Client: My target is a RelE/StbE replicon stabilization toxin from a Candidatus Saccharibacteria bacterium: MKAKLVFTKKAQKELGRLDAQTRKRIAIKLQYYLEQEKPLEHARPLVHSSLGSFRFRVGHYRIAFDKEGSKYVVVSVIHRKNAYKK

My starting design is a nanobody, numbered sequentially along its chain: QVQLQESGGGLVQPGGSLRLSCAASGSTFLISTMGWYRQVPGKERELVATISFDGSTKFADSARGRFTISRGNAKNTVYLQMNNLKPEDTAVYYCWSRWGTSPAWSTWGQGTQVTVSS

Folding the sequences together gives this model.
């Protein structure tokens, strides 16, 4: 079953603040992760976090998400310096 | 996942102009390449124009110089301005979207008819 990618309104606003080159790098890497047989093996589980259940890394950015069946719901796209602010 | 809805098609005389719009709903617009393809019955869909999310564009030879493509990120909308229309431009025009680099992540609209006739 093919993975689906969704961004929350908050994550879309965060994407919109990034320049196009950074959005391109994020998109390419997310596509790479989601095309793997086991995408969650490339993610770090987030324990006791309101920022989502998992995190992908793309350069200096952290992509927090929840998985709902085949759907990957990105809840935040933030620079690593600002990650983990509960 | 995006859903695509085209508008702006219709009947126009040769030499006329039309502006097609494609409203994208869904959350991946800012990481998507958008574009337009067209199809004449009995033939394959052919590329007309694309615009990447960084603003770079690509045109088929038949469209170059007559058509322009633009995107409004605030409205999640892509536009195809078609000038100096010719009868051979008559086709169903489909909005198209792909995020990332793989064609497996593409989505199509339902199409809008453009007819160029006297």
């Amino acid at each position: 079953m093919k993975a689906k990618l969704v961004f929350t309104k908050k994550a879309q606003k965060e994407l919109g603040r990034l320049d196009a080159q950074t959005r391109k790098r994020i998109a390419i890497k997310l596509q790479y992760y989601l095309e793997q047989e086991k995408p969650l093996e490339h993610a770090r589980p987030l324990v006791h976090s309101s920022l989502g259940s998992f995190r992908f890394r793309v350069g200096h950015y952290r992509i927090a998400f929840d998985k709902e069946g085949s759907k990957y719901v990105v809840v935040s796209v933030i620079h690593r310096k600002n990650a983990y602010k509960k | 996942q995006v859903q695509l809805q085209e508008s702006g098609g219709g009947l126009v005389q040769p030499g006329g102009s039309l502006r097609l719009s494609c409203a994208a709903s869904g959350s991946t617009f800012l990481i998507s390449t958008m574009g337009w393809y067209r199809q004449v019955p009995g033939k394959e869909r052919e590329l007309v124009a694309t615009i990447s999310f960084d603003g770079s564009t690509k045109f088929a030879d038949s469209a170059r110089g007559r058509f322009t493509i633009s995107r409004g990120n605030a409205k999640n909308t892509v536009y195809l301005q078609m000038n100096n229309l010719k009868p051979e431009d008559t086709a169903v025009y489909y909005c198209w979207s792909r995020w990332g680099t793989s064609p497996a992540w593409s989505t199509w609209g339902q199409g809008t008819q453009v007819t160029v006739s006297s």

How does it sit?

Consultant: Every structure and binding effect I describe is a computed prediction, not a measurement. The nanobody covers a target strand and the neighboring helices. In CDR1, Ser27, Thr28, Leu30 and Ile31 lie over a patch that includes target Leu5, Phe7 and Leu15. Phe53 in CDR2 rests on target Ala20, Arg23 and Lys24. In CDR3, Trp99 and Trp105 lie against target Gln31 and Leu34, while the loop's backbone hydrogen bonds to Gln31. I compare each mutant with the best design so far, the reference.

Client: What does G100S+S102F do in CDR3?

Consultant: It comes out far behind in the prediction. In the reference, binder Gly100 grazes target Gln31, and the Ser102 backbone hydrogen bonds to it. The mutant has no reliable pose. Losing glycine's flexibility or adding a large ring could disturb the loop, but I cannot separate the two.

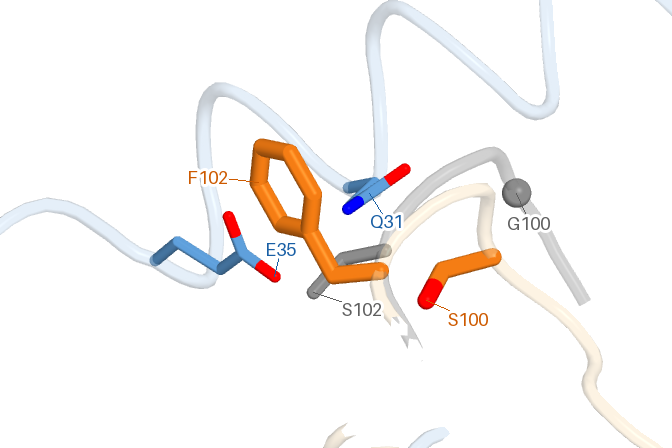
G100S+S102F near target Gln31 and Glu35, with old side chains gray, new ones orange and target residues blue. These views use one predicted model apiece and draw its polar contacts as dashes; the text follows the consensus of the predictions, so the two can differ.

Client: And L30W, in CDR1?

Consultant: That is a much poorer predicted binder. The binder's Leu30 rests against target Leu15, with its backbone hydrogen bonded to target Arg23. With tryptophan, no convincing complex emerges. I infer that the broad, rigid ring fits badly where a branched leucine sits.

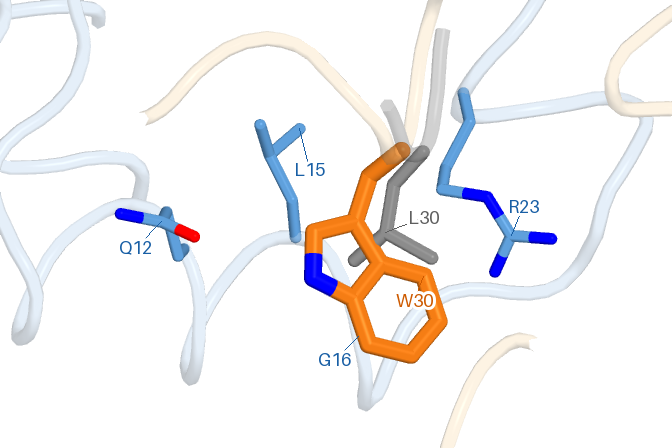
L30W with target Gln12, Leu15, Gly16 and Arg23.

Client: How about G100L by itself?

Consultant: The prediction puts it far behind, with no dependable placement. Binder Gly100 makes little contact, yet this change alone is enough. Glycine permits backbone angles that other residues resist, so CDR3 may need that freedom, or simply lack room here.

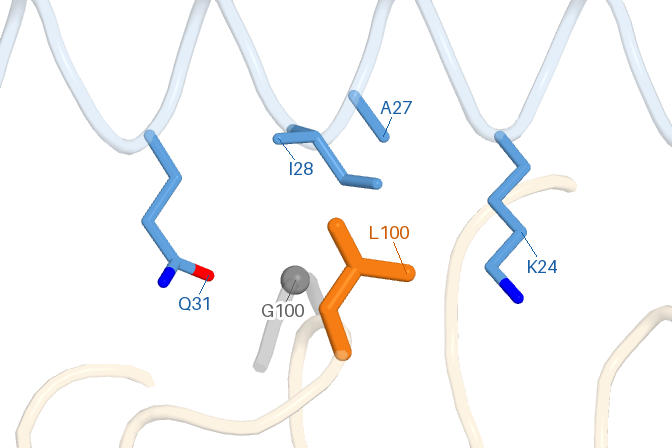
G100L beside target Lys24, Ala27, Ile28 and Gln31.

Client: What happens with S27L?

Consultant: It also comes out far behind in the prediction. Binder Ser27 nestles against target Val6, Phe7 and Gln12 and hydrogen bonds to the Phe7 backbone. The mutant's position is uncertain, but leucine's bulk may keep CDR1 from approaching the strand.

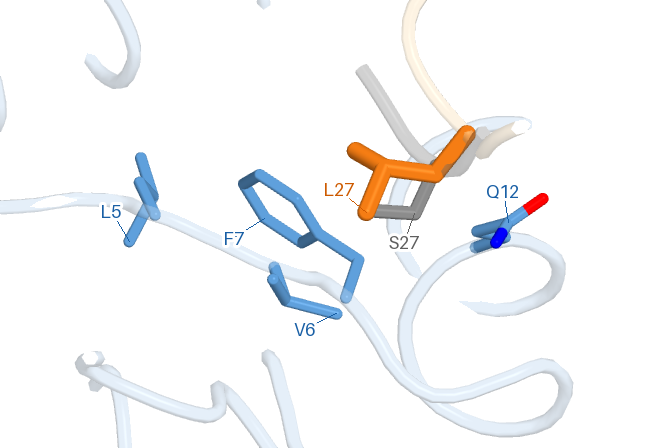
S27L with target Leu5, Val6, Phe7 and Gln12.

Client: Suppose CDR1 gets aromatic side chains, with T28F+I31Y?

Consultant: The result is a far poorer predicted binder. Binder Thr28 lies on target Leu5 and Phe7, and Ile31 on target Phe7, Leu15 and Ala27. No trustworthy pose survives their replacement. Rings can suit a nonpolar surface, but either or both may be too large here.

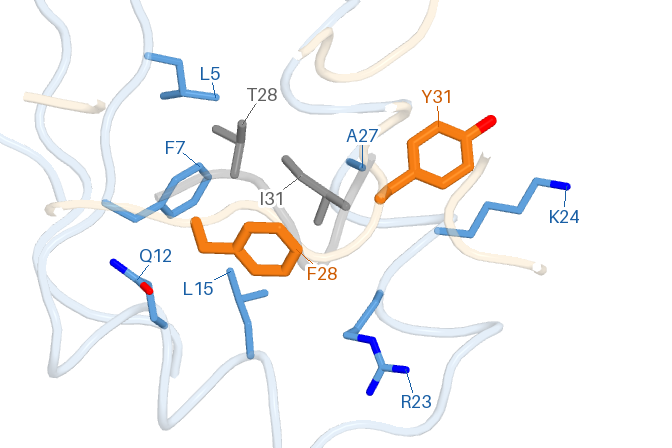
T28F+I31Y among target Leu5, Phe7, Leu15 and Ala27.

Client: And positive charges, with L30K+I31R?

Consultant: That pair falls far behind in the prediction and finds no clear placement. Both original residues cover target Leu15. Burying charges on such an oily patch is costly, and nearby target Arg23 and Lys24 could repel them, though neither change is isolated.

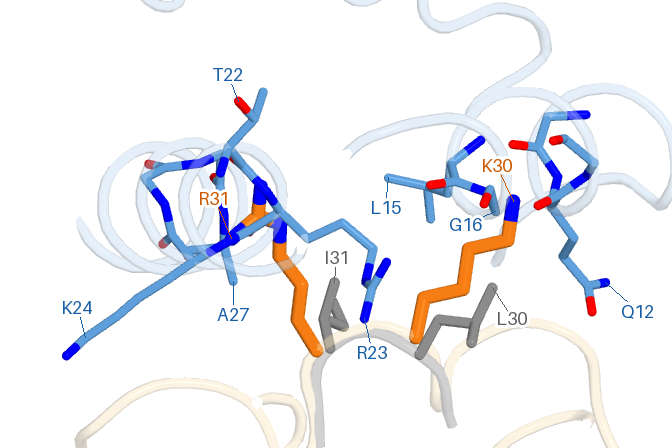
L30K+I31R laid onto the reference pose, near target Leu15, Arg23 and Lys24.

Client: What about S27G?

Consultant: It comes out ahead in the prediction and becomes the reference. Binder Gly27 gives up serine's hydrogen bond and only brushes the target. However, neighboring Gly26 now forms a backbone-to-backbone hydrogen bond with target Phe7. Binder Ile31 also reaches target Arg23, while Phe53 loses its contacts with that arginine. Removing the side chain probably lets CDR1 settle against the strand, which fits the leucine result too.

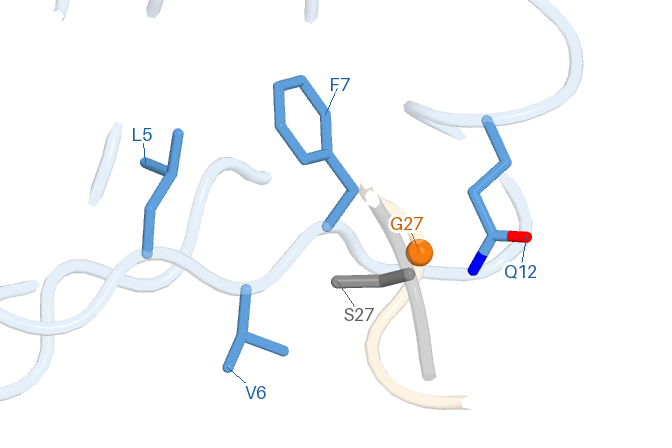
S27G beside target Leu5, Val6, Phe7 and Gln12.

Client: With Gly27 in place, how does G100P+S102F fare?

Consultant: It is a much poorer predicted binder, without a credible pose. In this reference, both binder positions only skim the helix around target Gln31. Proline restricts the backbone, which could matter if position 100 needs flexibility, but the phenylalanine may be responsible too.

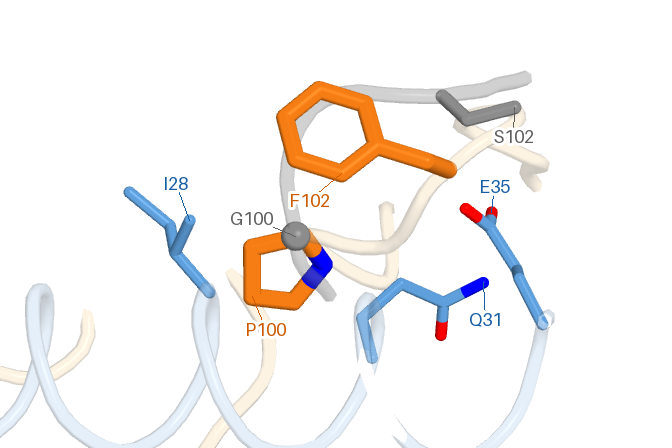
G100P+S102F with target Ile28, Gln31 and Glu35.

Client: And G27S+W105R?

Consultant: This mutant comes out behind in the prediction. Binder Arg105 forms a salt bridge with target Glu35 and a hydrogen bond to the target's Ala3 backbone, but loses tryptophan's broad packing. Ser27 recovers its old contacts, while the backbone bonds from binder Gly26 to target Phe7 and from binder Leu30 to target Arg23 disappear. Undoing the glycine could explain the setback, so arginine's own effect is unclear.

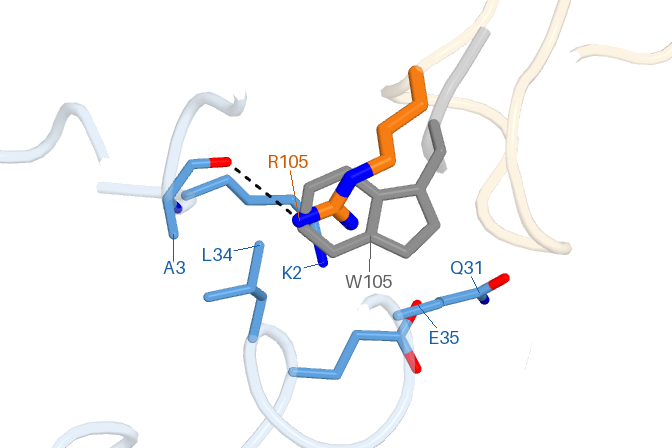
W105R with target Lys2, Ala3, Gln31, Leu34 and Glu35.

Client: What does S102F+S106R give?

Consultant: A far poorer predicted binder, whose placement is unresolved. Binder Ser102 lightly touches target Gln31 and Glu35, and Ser106 grazes target Lys2. Arginine could be repelled by that lysine. Phe102 is also suspect, having appeared in other mutants that fall far behind, but it never appears alone.

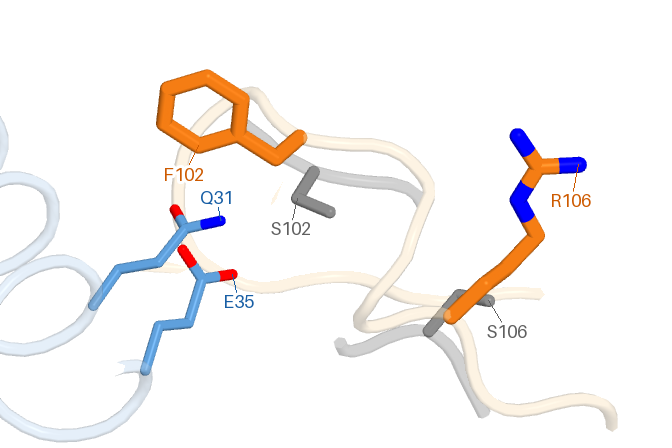
S102F+S106R near target Gln31 and Glu35.

Client: How does I31Y do alone?

Consultant: The prediction leaves it far behind, with no firm pose. Binder Ile31 fits among target Phe7, Leu15, Arg23 and Ala27. Tyrosine is longer and ends in a polar hydroxyl, so I infer that this spot prefers a compact, nonpolar side chain. That also fits the arginine mutant.

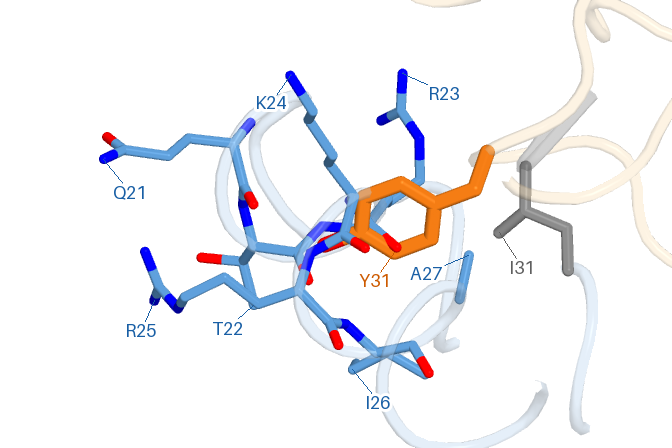
I31Y laid onto the reference pose, near target Arg23, Lys24 and Ala27.

Client: What about F53I+G100S, spanning CDR2 and CDR3?

Consultant: It is a much poorer predicted binder and cannot be placed reliably. Binder Phe53 lies on target Ala20 and Lys24, which isoleucine might cover less well. But every mutant so far that replaces Gly100 falls far behind, so the isoleucine may be harmless.

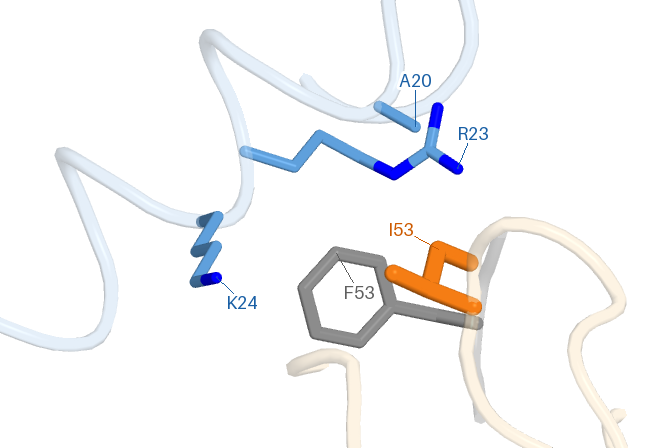
F53I laid onto the reference pose, with target Ala20, Arg23 and Lys24.

Client: And D54E+A104S?

Consultant: That comes out ahead in the prediction, and both changes join the reference. Binder Asp54 only grazes target Ala20, whereas the longer Glu54 reaches target Lys24 and forms a salt bridge. Ser104 hydrogen bonds to target Lys2, which Ala104 engages through its backbone. Binder Phe53 also regains target Arg23, and framework Asn76 hydrogen bonds to target Gln12. An acid and a hydroxyl both suit lysines, so either change could contribute.

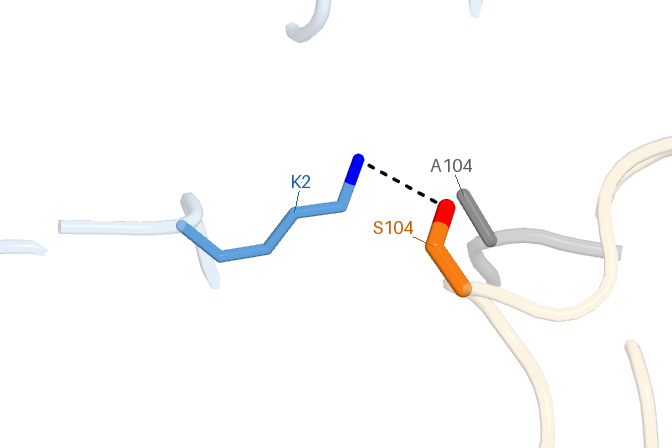
A104S beside target Lys2.

Client: From there, what does F53M+W105N do?

Consultant: It is a better predicted binder and becomes the reference, keeping both changes. Binder Met53 leaves target Ala20 but stays against Arg23 and Lys24, whose long carbon stems suit a flexible, nonpolar partner. Asn105 trades tryptophan's packing and its bond to target Glu35 for hydrogen bonds to target Lys2 and Gln31. The binder's Ser102 backbone also bonds to Gln31 again. Polar contacts may serve this edge well, though the credit cannot be divided.

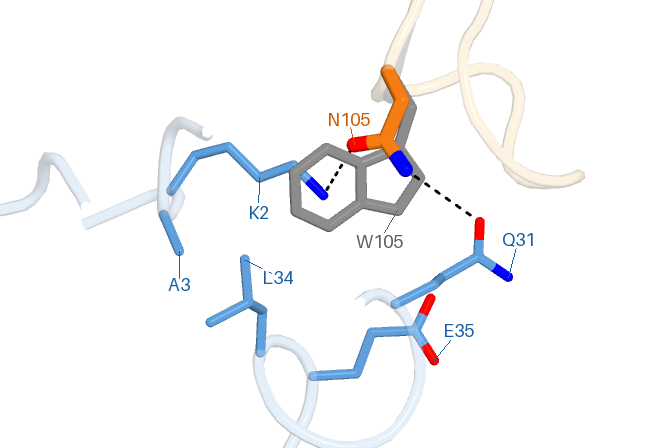
W105N with target Lys2, Ala3, Gln31, Leu34 and Glu35.

Client: How about G26V+S102T?

Consultant: It drops far behind in the prediction. Binder Val26 only brushes target Phe7, Lys9 and Gln12, losing glycine's backbone bond to Phe7. Thr102 hydrogen bonds to target Glu35 in place of the backbone bond to Gln31. Binder Asn105 loses target Gln31 too, and Ile31 loses target Arg23. Both new side chains branch close to the backbone, so either could distort its loop.

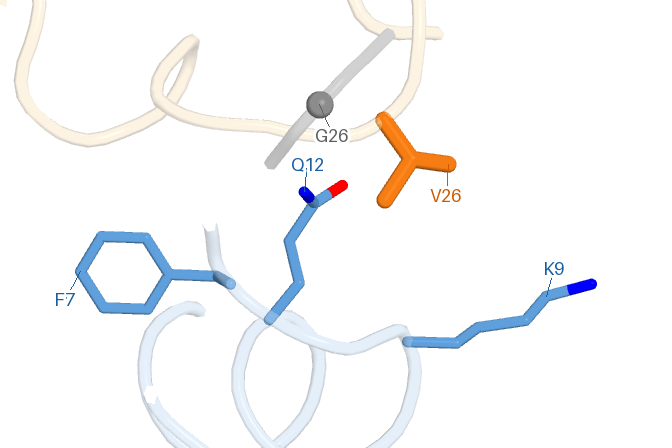
G26V with target Phe7, Lys9 and Gln12.

Client: And T28A?

Consultant: That is a poorer predicted binder. Binder Thr28 covers target Leu5 and Phe7, while alanine reaches only Phe7. The hydrogen bond from binder Asn105 to target Lys2 also goes. Threonine seems a good size for this spot, and alanine probably leaves a gap.

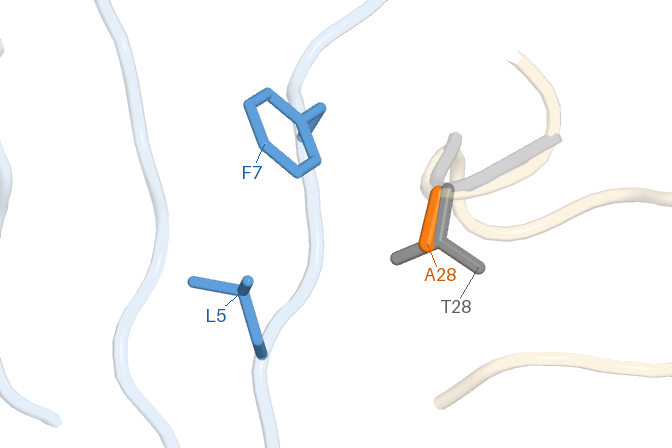
T28A beside target Leu5 and Phe7.

Client: What happens with L30M?

Consultant: It comes out behind in the prediction. Binder Met30 keeps the backbone bond to target Arg23 and leans against that residue, but loses leucine's contact with target Leu15. Given the tryptophan result too, leucine's shape seems to matter beyond being nonpolar.

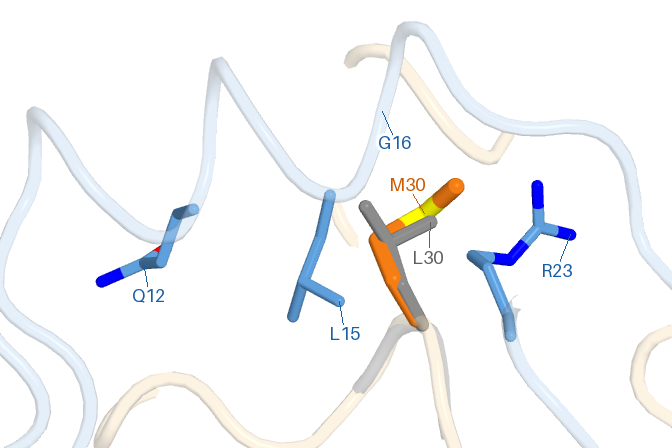
L30M with target Gln12, Leu15, Gly16 and Arg23.

Client: Which design is best overall?

Consultant: The one carrying S27G+F53M+D54E+A104S+W105N, a far better predicted binder than the start, with a confidently modelled interface: QVQLQESGGGLVQPGGSLRLSCAASGGTFLISTMGWYRQVPGKERELVATISMEGSTKFADSARGRFTISRGNAKNTVYLQMNNLKPEDTAVYYCWSRWGTSPSNSTWGQGTQVTVSS

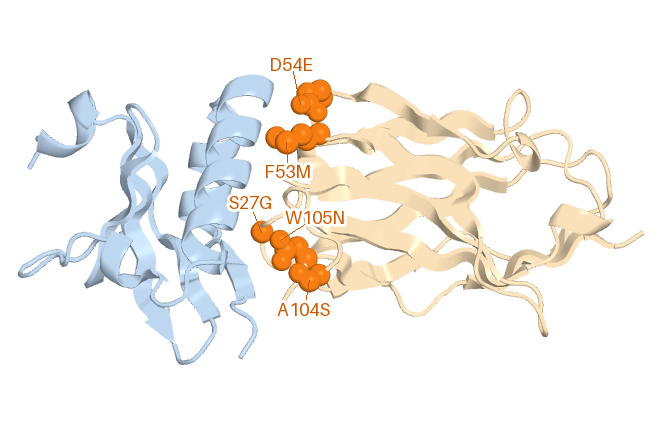
The final complex, with the target pale blue, the binder pale orange and side chains that differ from the start as orange spheres.

Client: So what does this target want from a binder?

Consultant: The predictions favor a close CDR1 fit. Glycine at binder position 27 appears to let Gly26 bond to the backbone of target Phe7. Binder Thr28, Leu30 and Ile31 cover target Leu5, Phe7 and Leu15 with modestly sized side chains. Avoid bulk at 27, rings at 30 and 31, and probably positive charges there. Even alanine at 28 or methionine at 30 lowers predicted binding.

In CDR2, they favor a nonpolar side chain at 53 against target Arg23 and Lys24, with glutamate at 54 reaching that lysine. In CDR3, binder Trp99 stays on target Leu5, Leu30, Gln31 and Leu34 and is never varied. Keep binder Gly100, and small polar residues around it: Thr101, Ser102 and Asn105 bond to target Gln31, and Ser104 and Asn105 to target Lys2. Be wary of phenylalanine at 102 or valine at 26. The evidence at 26, 53, 54, 102, 104 and 105 comes from paired changes, so those preferences are less certain.